Minibinder replacements against a Lactobacillales restriction endonuclease subunit S

The target was restriction endonuclease subunit S from Lactobacillales, possibly a single domain of it.

Target sequence: MDLPTLTISAGHGWLDQKERFSGNIAGKEQKNYTLLTRGELSYNHGNSKLAKYGAVFQLNDFEEALVPKVYHSFKMVNGNSGLFIEYLFSTKLPDKELRKLISSGARMDGLLNITYNDFVTINLTIPRNKEEQIAIGSFFQELDQLITLQQRELELMRL

Starting binder: MNIDKLLKILEKHKLSKRIRKLFFFVLAPVLEEDDDDDDDDDETEVERFLRILKKFKVRFWDAITLSLKEQSQ

The predicted pose of the binder on its target:
């Protein structure tokens, strides 16, 4: 089973780079990549027009994938929902907390100067009930799917 | 307008009774305001539904986050 290589686009989410590596090459060709498993998340702290303070996405479409090591990759603990967290970041509500972490402005390589240790300290207001986190996250995920389908239907009607 | 699709999404997800009440509290004004703004002769039902969905999404999320903030007091 070959591992996909994925990057984060603020506008499109996970992008498949079409490069594949054997599962037995871990550590040897993975100097610039780290392993991400389904349910885990990555924060790409690159500045962009759509995500001034970076973007966060959860891995769902693959059991395992390789992602750039420079991302801040993490997992949820205590049963908290990664789906909810992904949606929360998509709303840009956490940007106020992320802005507080920037000490000197953007780095020369286009990455914001936000360390992993700083990133994990941000304060977010989330539901205490884990089942409610999941329900809210899945509701908005499906609502976004409906919106996408309506946009595609509209495009087809205009052809 | 096919609001039934939105209602089916609500039924599918196990939101708390309070959040479900917020759903309807937000949806009603969005629908009412859209009737007042419908002066574009060329607009299709799909275009109208899409506008309503986008407006509802933003307002429902805002209502949820405000509710969470109030409970943390």
């Amino acid at each position: 089973m070959d591992l996909p290589t994925l990057t984060i686009s603020a506008g499109h989410g996970w992008l498949d780079q079409k490069e594949r590596f054997s599962g037995n090459i871990a550590g040897k060709e993975q100097k610039n990549y780290t392993l991400l498993t389904r349910g885990e998340l990555s924060y790409n702290h690159g500045n962009s027009k759509l995500a001034k303070y970076g973007a966060v996405f959860q891995l769902n479409d693959f059991e395992e994938a390789l992602v750039p090591k420079v991302y801040h990759s993490f997992k949820m603990v205590n049963g908290n929902s990664g789906l909810f967290i992904e949606y929360l970041f998509s709303t840009k509500l956490p940007d106020k907390e992320l802005r507080k972490l920037i000490s000197s402005g953007a780095r020369m390589d286009g990455l914001l100067n936000i360390t992993y240790n700083d990133f994990v300290t941000i304060n977010l207001t989330i539901p205490r009930n884990k089942e409610e986190q999941i329900a809210i996250g899945s509701f908005f995920q499906e609502l976004d799917q409906l919106i996408t389908l309506q946009q595609r239907e509209l495009e087809l009607m205009r052809l | 307008m096919n609001i039934d699709k939105l209602l089916k999404i609500l039924e599918k997800h196990k939101l708390s009774k309070r959040i479900r009440k917020l759903f309807f509290f937000v949806l009603a004004p969005v629908l009412e305001e859209d009737d007042d703004d419908d002066d574009d002769d060329d607009e299709t039902e799909v275009e109208r539904f899409l506008r309503i969905l986008k407006k509802f999404k933003v307002r429902f999320w805002d209502a949820i986050t405000l509710s969470l903030k109030e409970q943390s007091q």

All structures and binding effects described here were computed, and none was measured.

The first step changed binder Val46 to Thr. The valine had rested against the target's Glu153, Leu154 and Met157. Computed binding went up, and this variant became the current lead. Threonine kept Glu153 and Leu154 but left Met157. The contacts did not explain the gain, though a hydroxyl may suit this partly polar spot.

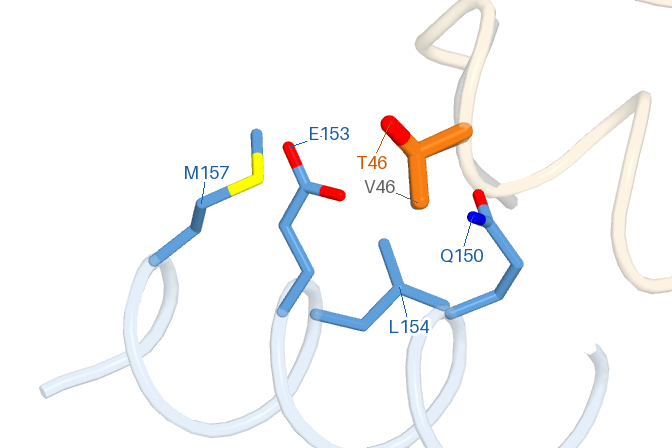
Val46 to Thr near target Gln150, Glu153, Leu154 and Met157, with the old side chain gray, the new one orange and target residues blue. Here and below, any dashes link polar atoms that lie close in one sampled model; only those that persist from model to model count as bonds in the text.

The next step combined Lys54 to Glu, Phe60 to Trp, Trp61 to Leu and Ile64 to Phe. On the target, Lys54 had touched Ile147, Phe60 had met Phe139 and Phe140, Ile64 had met Ile136 and Phe140, and Trp61 had spanned Phe84, Tyr87, Leu88, Thr91 and Phe140. The predicted effect was strongly negative. Leu61 reached only Thr91, and although Phe64 picked up Phe84, the aromatic patch was probably less well covered.

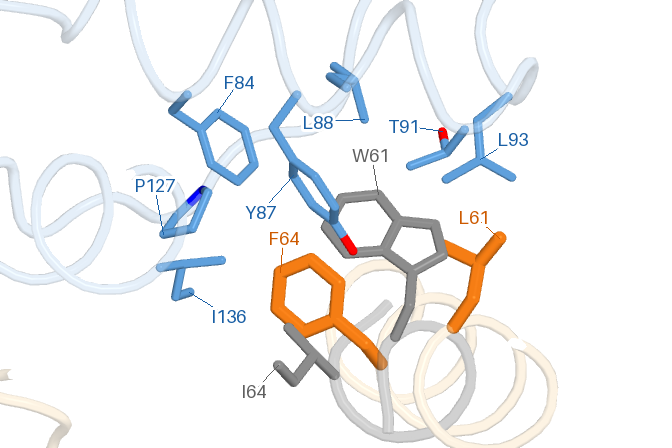
Trp61 to Leu and Ile64 to Phe, with target residues including Phe84, Tyr87, Thr91 and Ile136.

Leu53, which lay against target Leu146 and Ile147, was then changed to Met. This was computed to be highly unfavorable. Methionine held only Ile147, and binder Phe56 and Lys57 also lost contacts, suggesting that branched leucine seated the helix better than a flexible chain did.

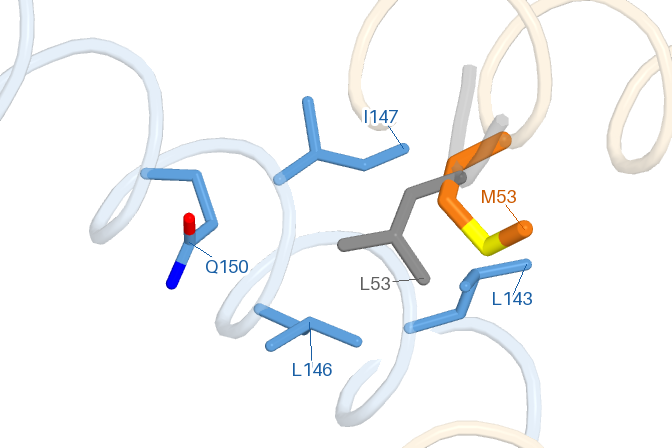
Leu53 to Met beside target Leu143, Leu146, Ile147 and Gln150.

Leu15 to Ile, Leu53 to Lys, Phe60 to Lys and Trp61 to Tyr came together. The old residues had covered largely hydrophobic target surface, including Ile136, Phe139, Phe140 and Leu146. Computed binding fell sharply. The complex could not be modelled reliably, so new contacts were unknown, but burying lysines on such a surface would likely be costly.

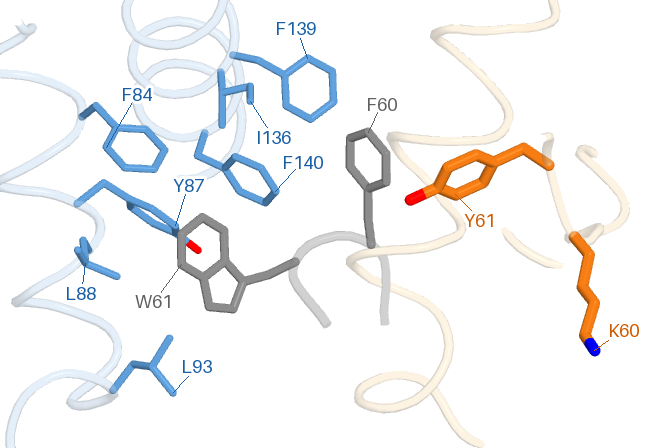
Trp61 to Tyr and Phe60 to Lys, laid onto the earlier pose, near target Phe84, Tyr87, Phe139 and Phe140.

Leu68, next to the target's loop residues Ile126 and Pro127, was changed to Ser. The replacement was predicted to weaken binding greatly. Serine only grazed Thr125 and Pro127, and was presumably too small and polar to cover the loop.

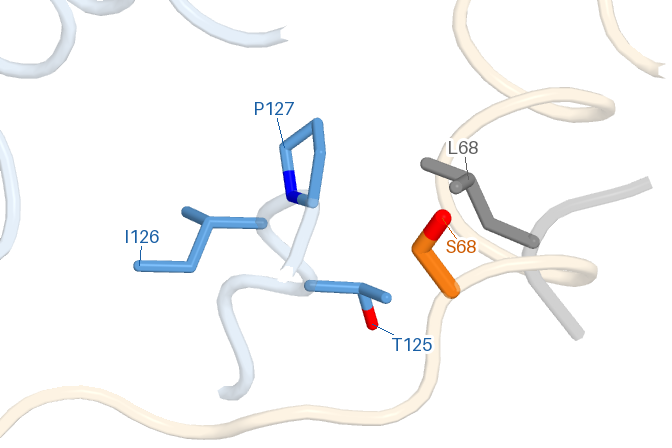
Leu68 to Ser beside target Thr125, Ile126 and Pro127.

Leu15 to Glu altered a binder loop residue that had touched target Ala135, Ile136 and Phe139. Computed binding stayed about level, and the current lead was kept. Glutamate made no lasting contact, but binder Ile19 took over Ala135 and Ile136 while Arg18 reached target Glu132, which may have compensated.

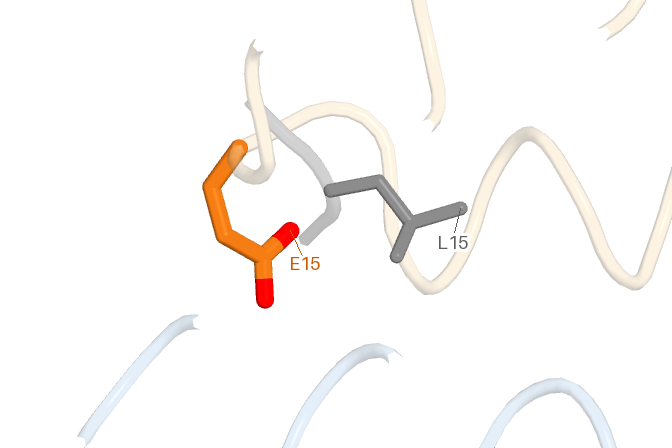
Leu15 to Glu, with the old binder laid onto the new pose and no target residue close enough to draw.

Phe56 to Arg came next, at a position facing target Phe139 and Leu143. The predicted effect was negative and large. Arginine found no stable partner, and binder Phe49 lost its hold on Leu146 and Gln150. Other binder leucines reached the vacated patch, but apparently could not stand in for the ring.

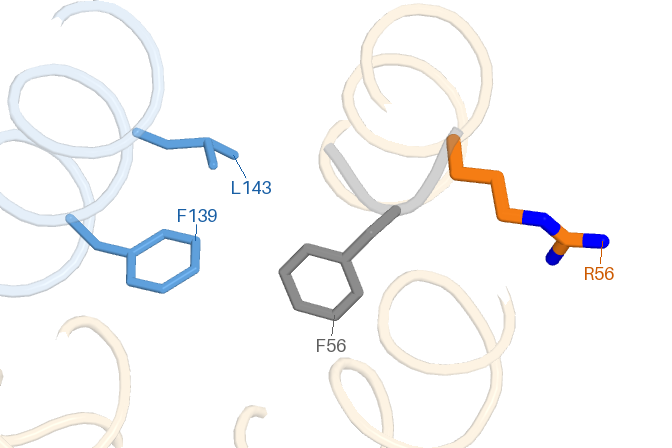
Phe56 to Arg with target Phe139 and Leu143.

Another step joined Leu6 to Phe, Ile9 to Lys, Ile19 to His and Trp61 to Val. Leu6 and Ile19 had only brushed the target, whereas Ile9 had met its Phe139, Glu142 and Leu146, and Trp61 its aromatic patch. Together they were computed to be very unfavorable. Phe6 reached Leu143 and Leu146, but Lys9 scarcely touched Glu142, Val61 kept only Thr91 and Phe140, and binder Lys12 lost its salt bridge. Reduced hydrophobic coverage was a plausible cause.

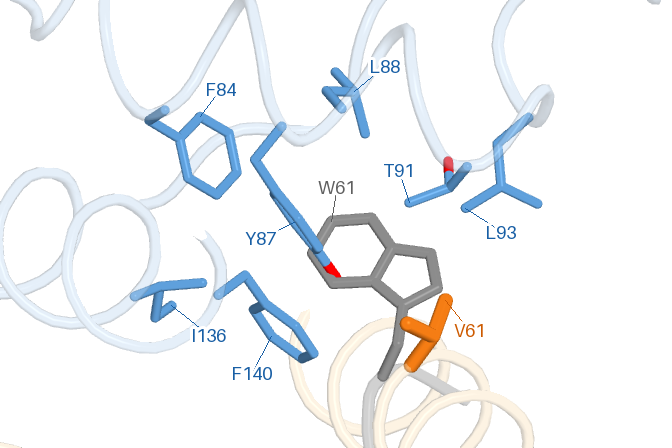
Trp61 to Val among target residues including Phe84, Tyr87, Thr91 and Phe140.

Leu6 to Lys, Glu47 to Ala, Leu50 to Gly and Phe56 to Ala followed. Glu47 had formed a salt bridge with target Arg158, Leu50 had lain against Ile147, Gln150 and Gln151, and Phe56 and, faintly, Leu6 had met Phe139 and Leu143. Computed binding dropped steeply. No trustworthy pose emerged. The set removed much side-chain surface, and glycine may also have destabilized the helix.

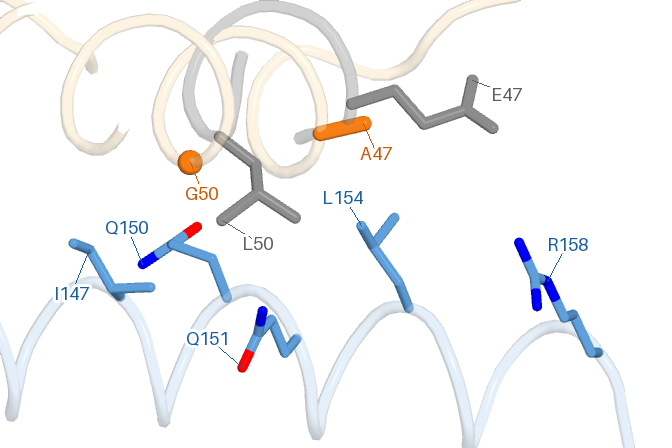
Leu50 to Gly and Glu47 to Ala, with target Ile147, Gln150, Gln151, Leu154 and Arg158.

The following step made Ile9 to Tyr, Leu10 to Met, Ser16 to Glu and Lys54 to Glu. Ile9 and Leu10 had shared target Phe139, Ser16 had hydrogen-bonded to Glu132, and Lys54 had touched Ile147. The combination was predicted to weaken binding substantially. Tyr9 and Glu54 kept the old partners, but Met10 nearly left Phe139. Glu16, despite a backbone hydrogen bond, brought its negative charge close to Glu132, so repulsion may have contributed.

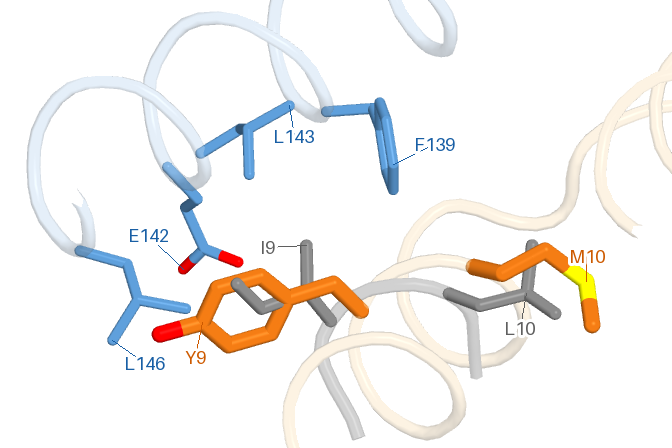
Ile9 to Tyr and Leu10 to Met near target Phe139, Glu142, Leu143 and Leu146.

Ser16 to Asn, Phe56 to Trp, Lys57 to Tyr and Phe60 to Met were tried together. Ser16 had bonded to target Glu132, and both phenylalanines had touched Phe139. Lys57 had run along Tyr87, Phe140, Leu143 and Ile147 and formed a salt bridge with Asp144. The predicted effect was heavily negative. Asn16 and Trp56 preserved their contacts, while Tyr57 left Tyr87 and traded the salt bridge for a hydrogen bond, and Met60 lost Phe139. Either change could have mattered.

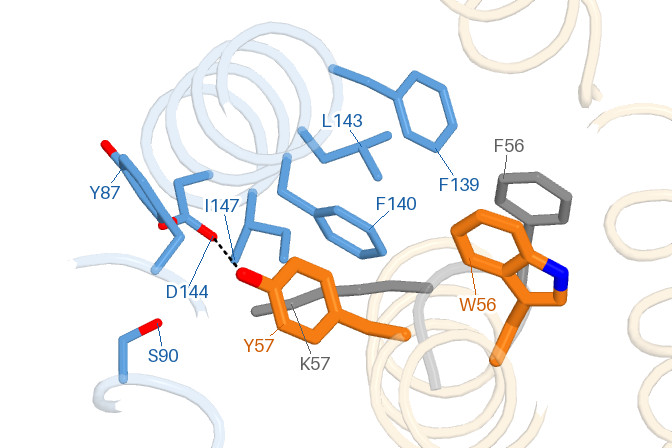
Lys57 to Tyr and Phe56 to Trp, with target residues including Tyr87, Phe139, Leu143 and Asp144.

Lys57 to Tyr appeared again, with Ile19 to Met, Thr46 to Val and Ile64 to Leu. Lys57 had paired with target Asp144, Ile19 had skimmed Glu132, Thr46 had met Glu153 and Leu154, and Ile64 had touched Ile136 and Phe140. Computed binding went far down. Tyr57 behaved as before, Leu64 lost Phe140, and Val46 undid the earlier favorable replacement, so several losses may have added up.

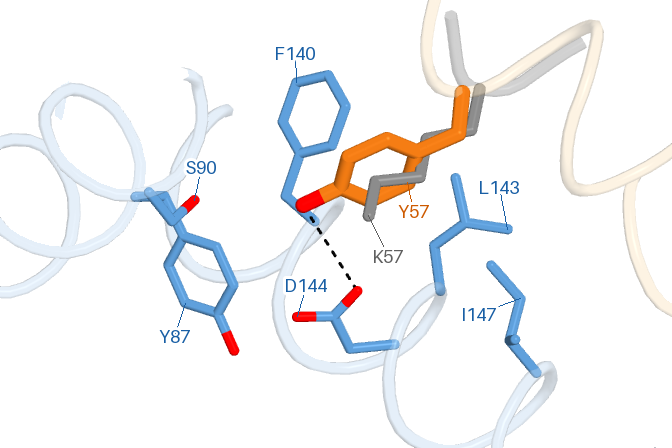
Lys57 to Tyr near target Tyr87, Phe140, Leu143, Asp144 and Ile147.

Next came Leu15 to Trp, Phe23 to Trp, Lys57 to Trp and Leu68 to Ile. Leu15 and Phe23 had both touched target Phe139, Lys57 had reached Tyr87 and Asp144, and Leu68 had met Ile126 and Pro127. The predicted effect was roughly neutral, and none was carried forward. Trp15 kept the leucine's partners, Trp23 disengaged, and Ile68 added Thr125. Trp57 retained Tyr87, gained Thr91 and hydrogen-bonded to Asp144, suggesting that the salt bridge was not indispensable.

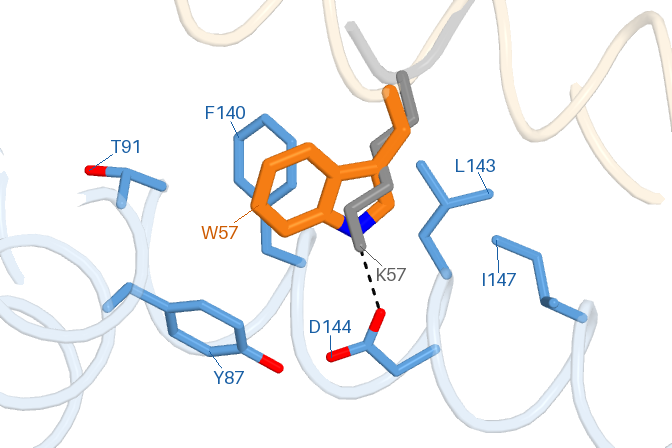
Lys57 to Trp with target Tyr87, Thr91, Phe140, Leu143, Asp144 and Ile147.

Leu68, still against target Ile126 and Pro127, was then changed to Tyr. This was computed to be strongly unfavorable. Tyrosine kept Pro127, hydrogen-bonded to Glu132 and reached Ile136, but left Ile126, and binder Ile64 lost Ile136. The ring probably crowded a site better suited to a medium aliphatic side chain.

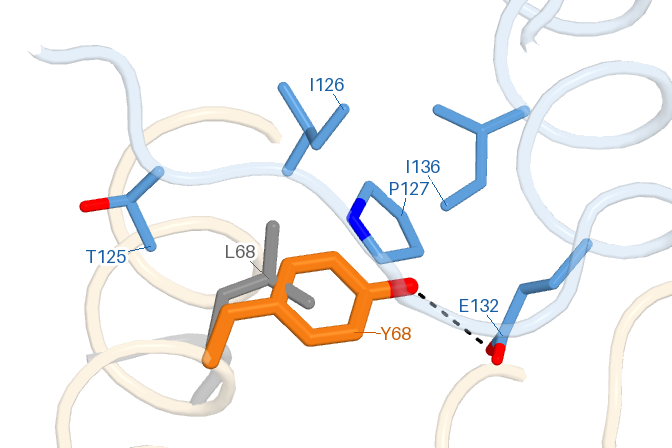
Leu68 to Tyr near target Ile126, Pro127, Glu132 and Ile136.

A further step combined Lys5 to Leu, His13 to Gln, Leu68 to Ile and Ser72 to Asn. Lys5 had touched target Leu146, His13 had hydrogen-bonded to Ser138 and Glu142, Leu68 had lain on the loop, and Ser72 had had no consistent partner. The set was predicted to strengthen binding and became the current lead. Leu5 offered Leu146 a nonpolar neighbor, Gln13 kept only the Glu142 hydrogen bond, and Ile68 added Thr125. Asn72 hydrogen-bonded to the backbone of target Ile126, and its own backbone bonded to Arg128. A firmer grip on the loop may have helped, though no replacement was isolated.

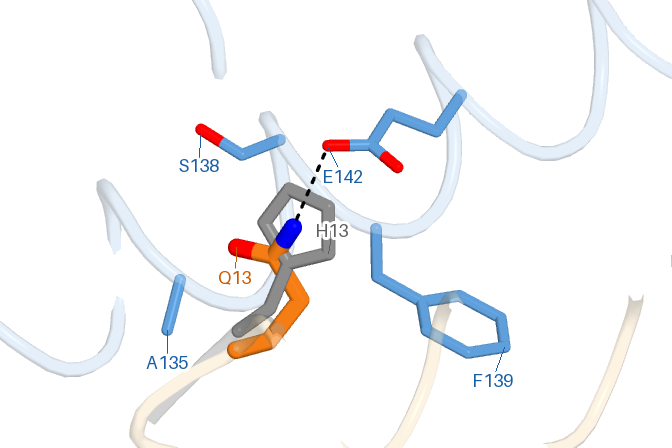
His13 to Gln with target Ala135, Ser138, Phe139 and Glu142.

Leu50, against target Ile147, Gln150 and Gln151, was changed to Phe. Computed binding hardly moved, so leucine stayed. Phenylalanine kept those partners and added Leu154, suggesting room for a ring but little benefit from one.

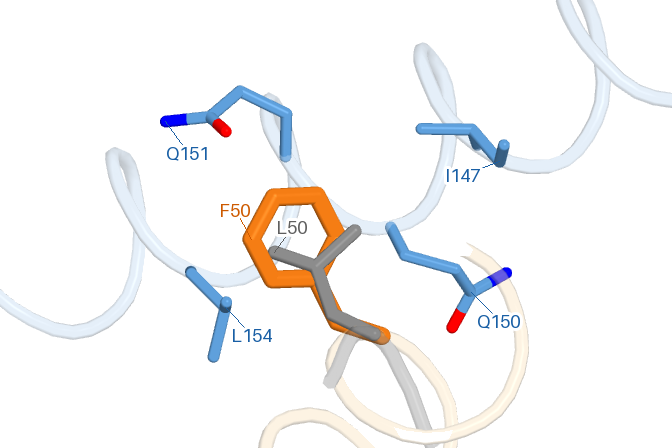
Leu50 to Phe beside target Ile147, Gln150, Gln151 and Leu154.

Ile9 to Leu, Leu15 to Ala, Phe23 to Leu and Lys57 to Ile were then combined. The old residues at 9, 15 and 23 had surrounded target Phe139, while Lys57 had paired with Asp144. The predicted effect was markedly negative. Leu9 exchanged Leu146 for Leu143, Ala15 only brushed Ala135, Ile57 held just Phe140, and binder Lys12 lost its salt bridge. These scattered losses probably acted together.

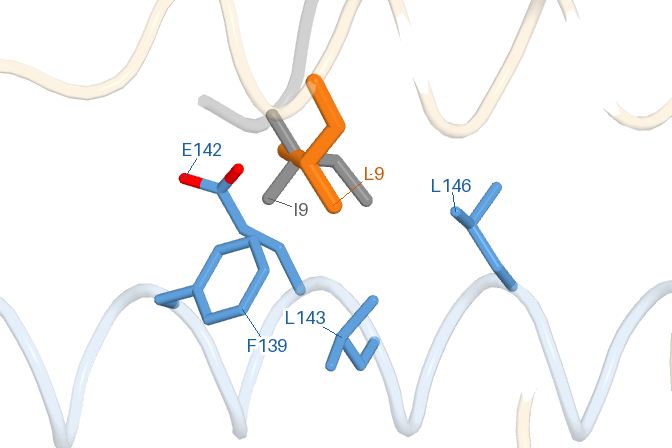
Ile9 to Leu near target Phe139, Glu142, Leu143 and Leu146.

The best design overall carried Lys5 to Leu, His13 to Gln, Val46 to Thr, Leu68 to Ile and Ser72 to Asn. Its predicted binding was far better than the starting binder's, with a confidently modelled interface in which Thr46 also hydrogen-bonded to target Glu153.

Final binder: MNIDLLLKILEKQKLSKRIRKLFFFVLAPVLEEDDDDDDDDDETETERFLRILKKFKVRFWDAITLSIKEQNQ

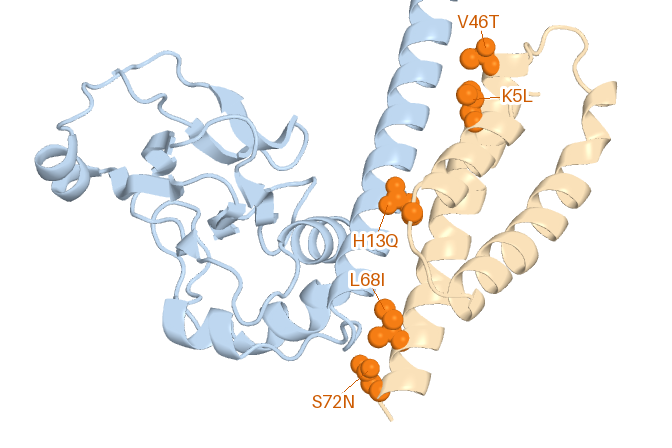
The final complex, with the target pale blue, the binder pale orange and side chains that differ from the start as orange spheres.

The predictions favored hydrophobic coverage of the target helix from Ile136 to Ile147, supplied by binder Ile9, Leu53, Phe56, Phe60 and Ile64, with Trp61 across the aromatic patch around target Phe84 and Tyr87. Single replacements supported Leu53 and Phe56 most directly, while evidence for the others came from combinations. Position 68 suited leucine or isoleucine, and position 57 a long side chain reaching both Tyr87 and Asp144 on the target. At the margins, the lead used polar Thr46 and Asn72 and salt bridges from Lys12 and Glu47, while positions 15 and 50 tolerated change. The predictions argued against charges on the hydrophobic face, methionine at 53, serine or tyrosine at 68 and, less certainly, a smaller residue at 61 or an acid beside target Glu132.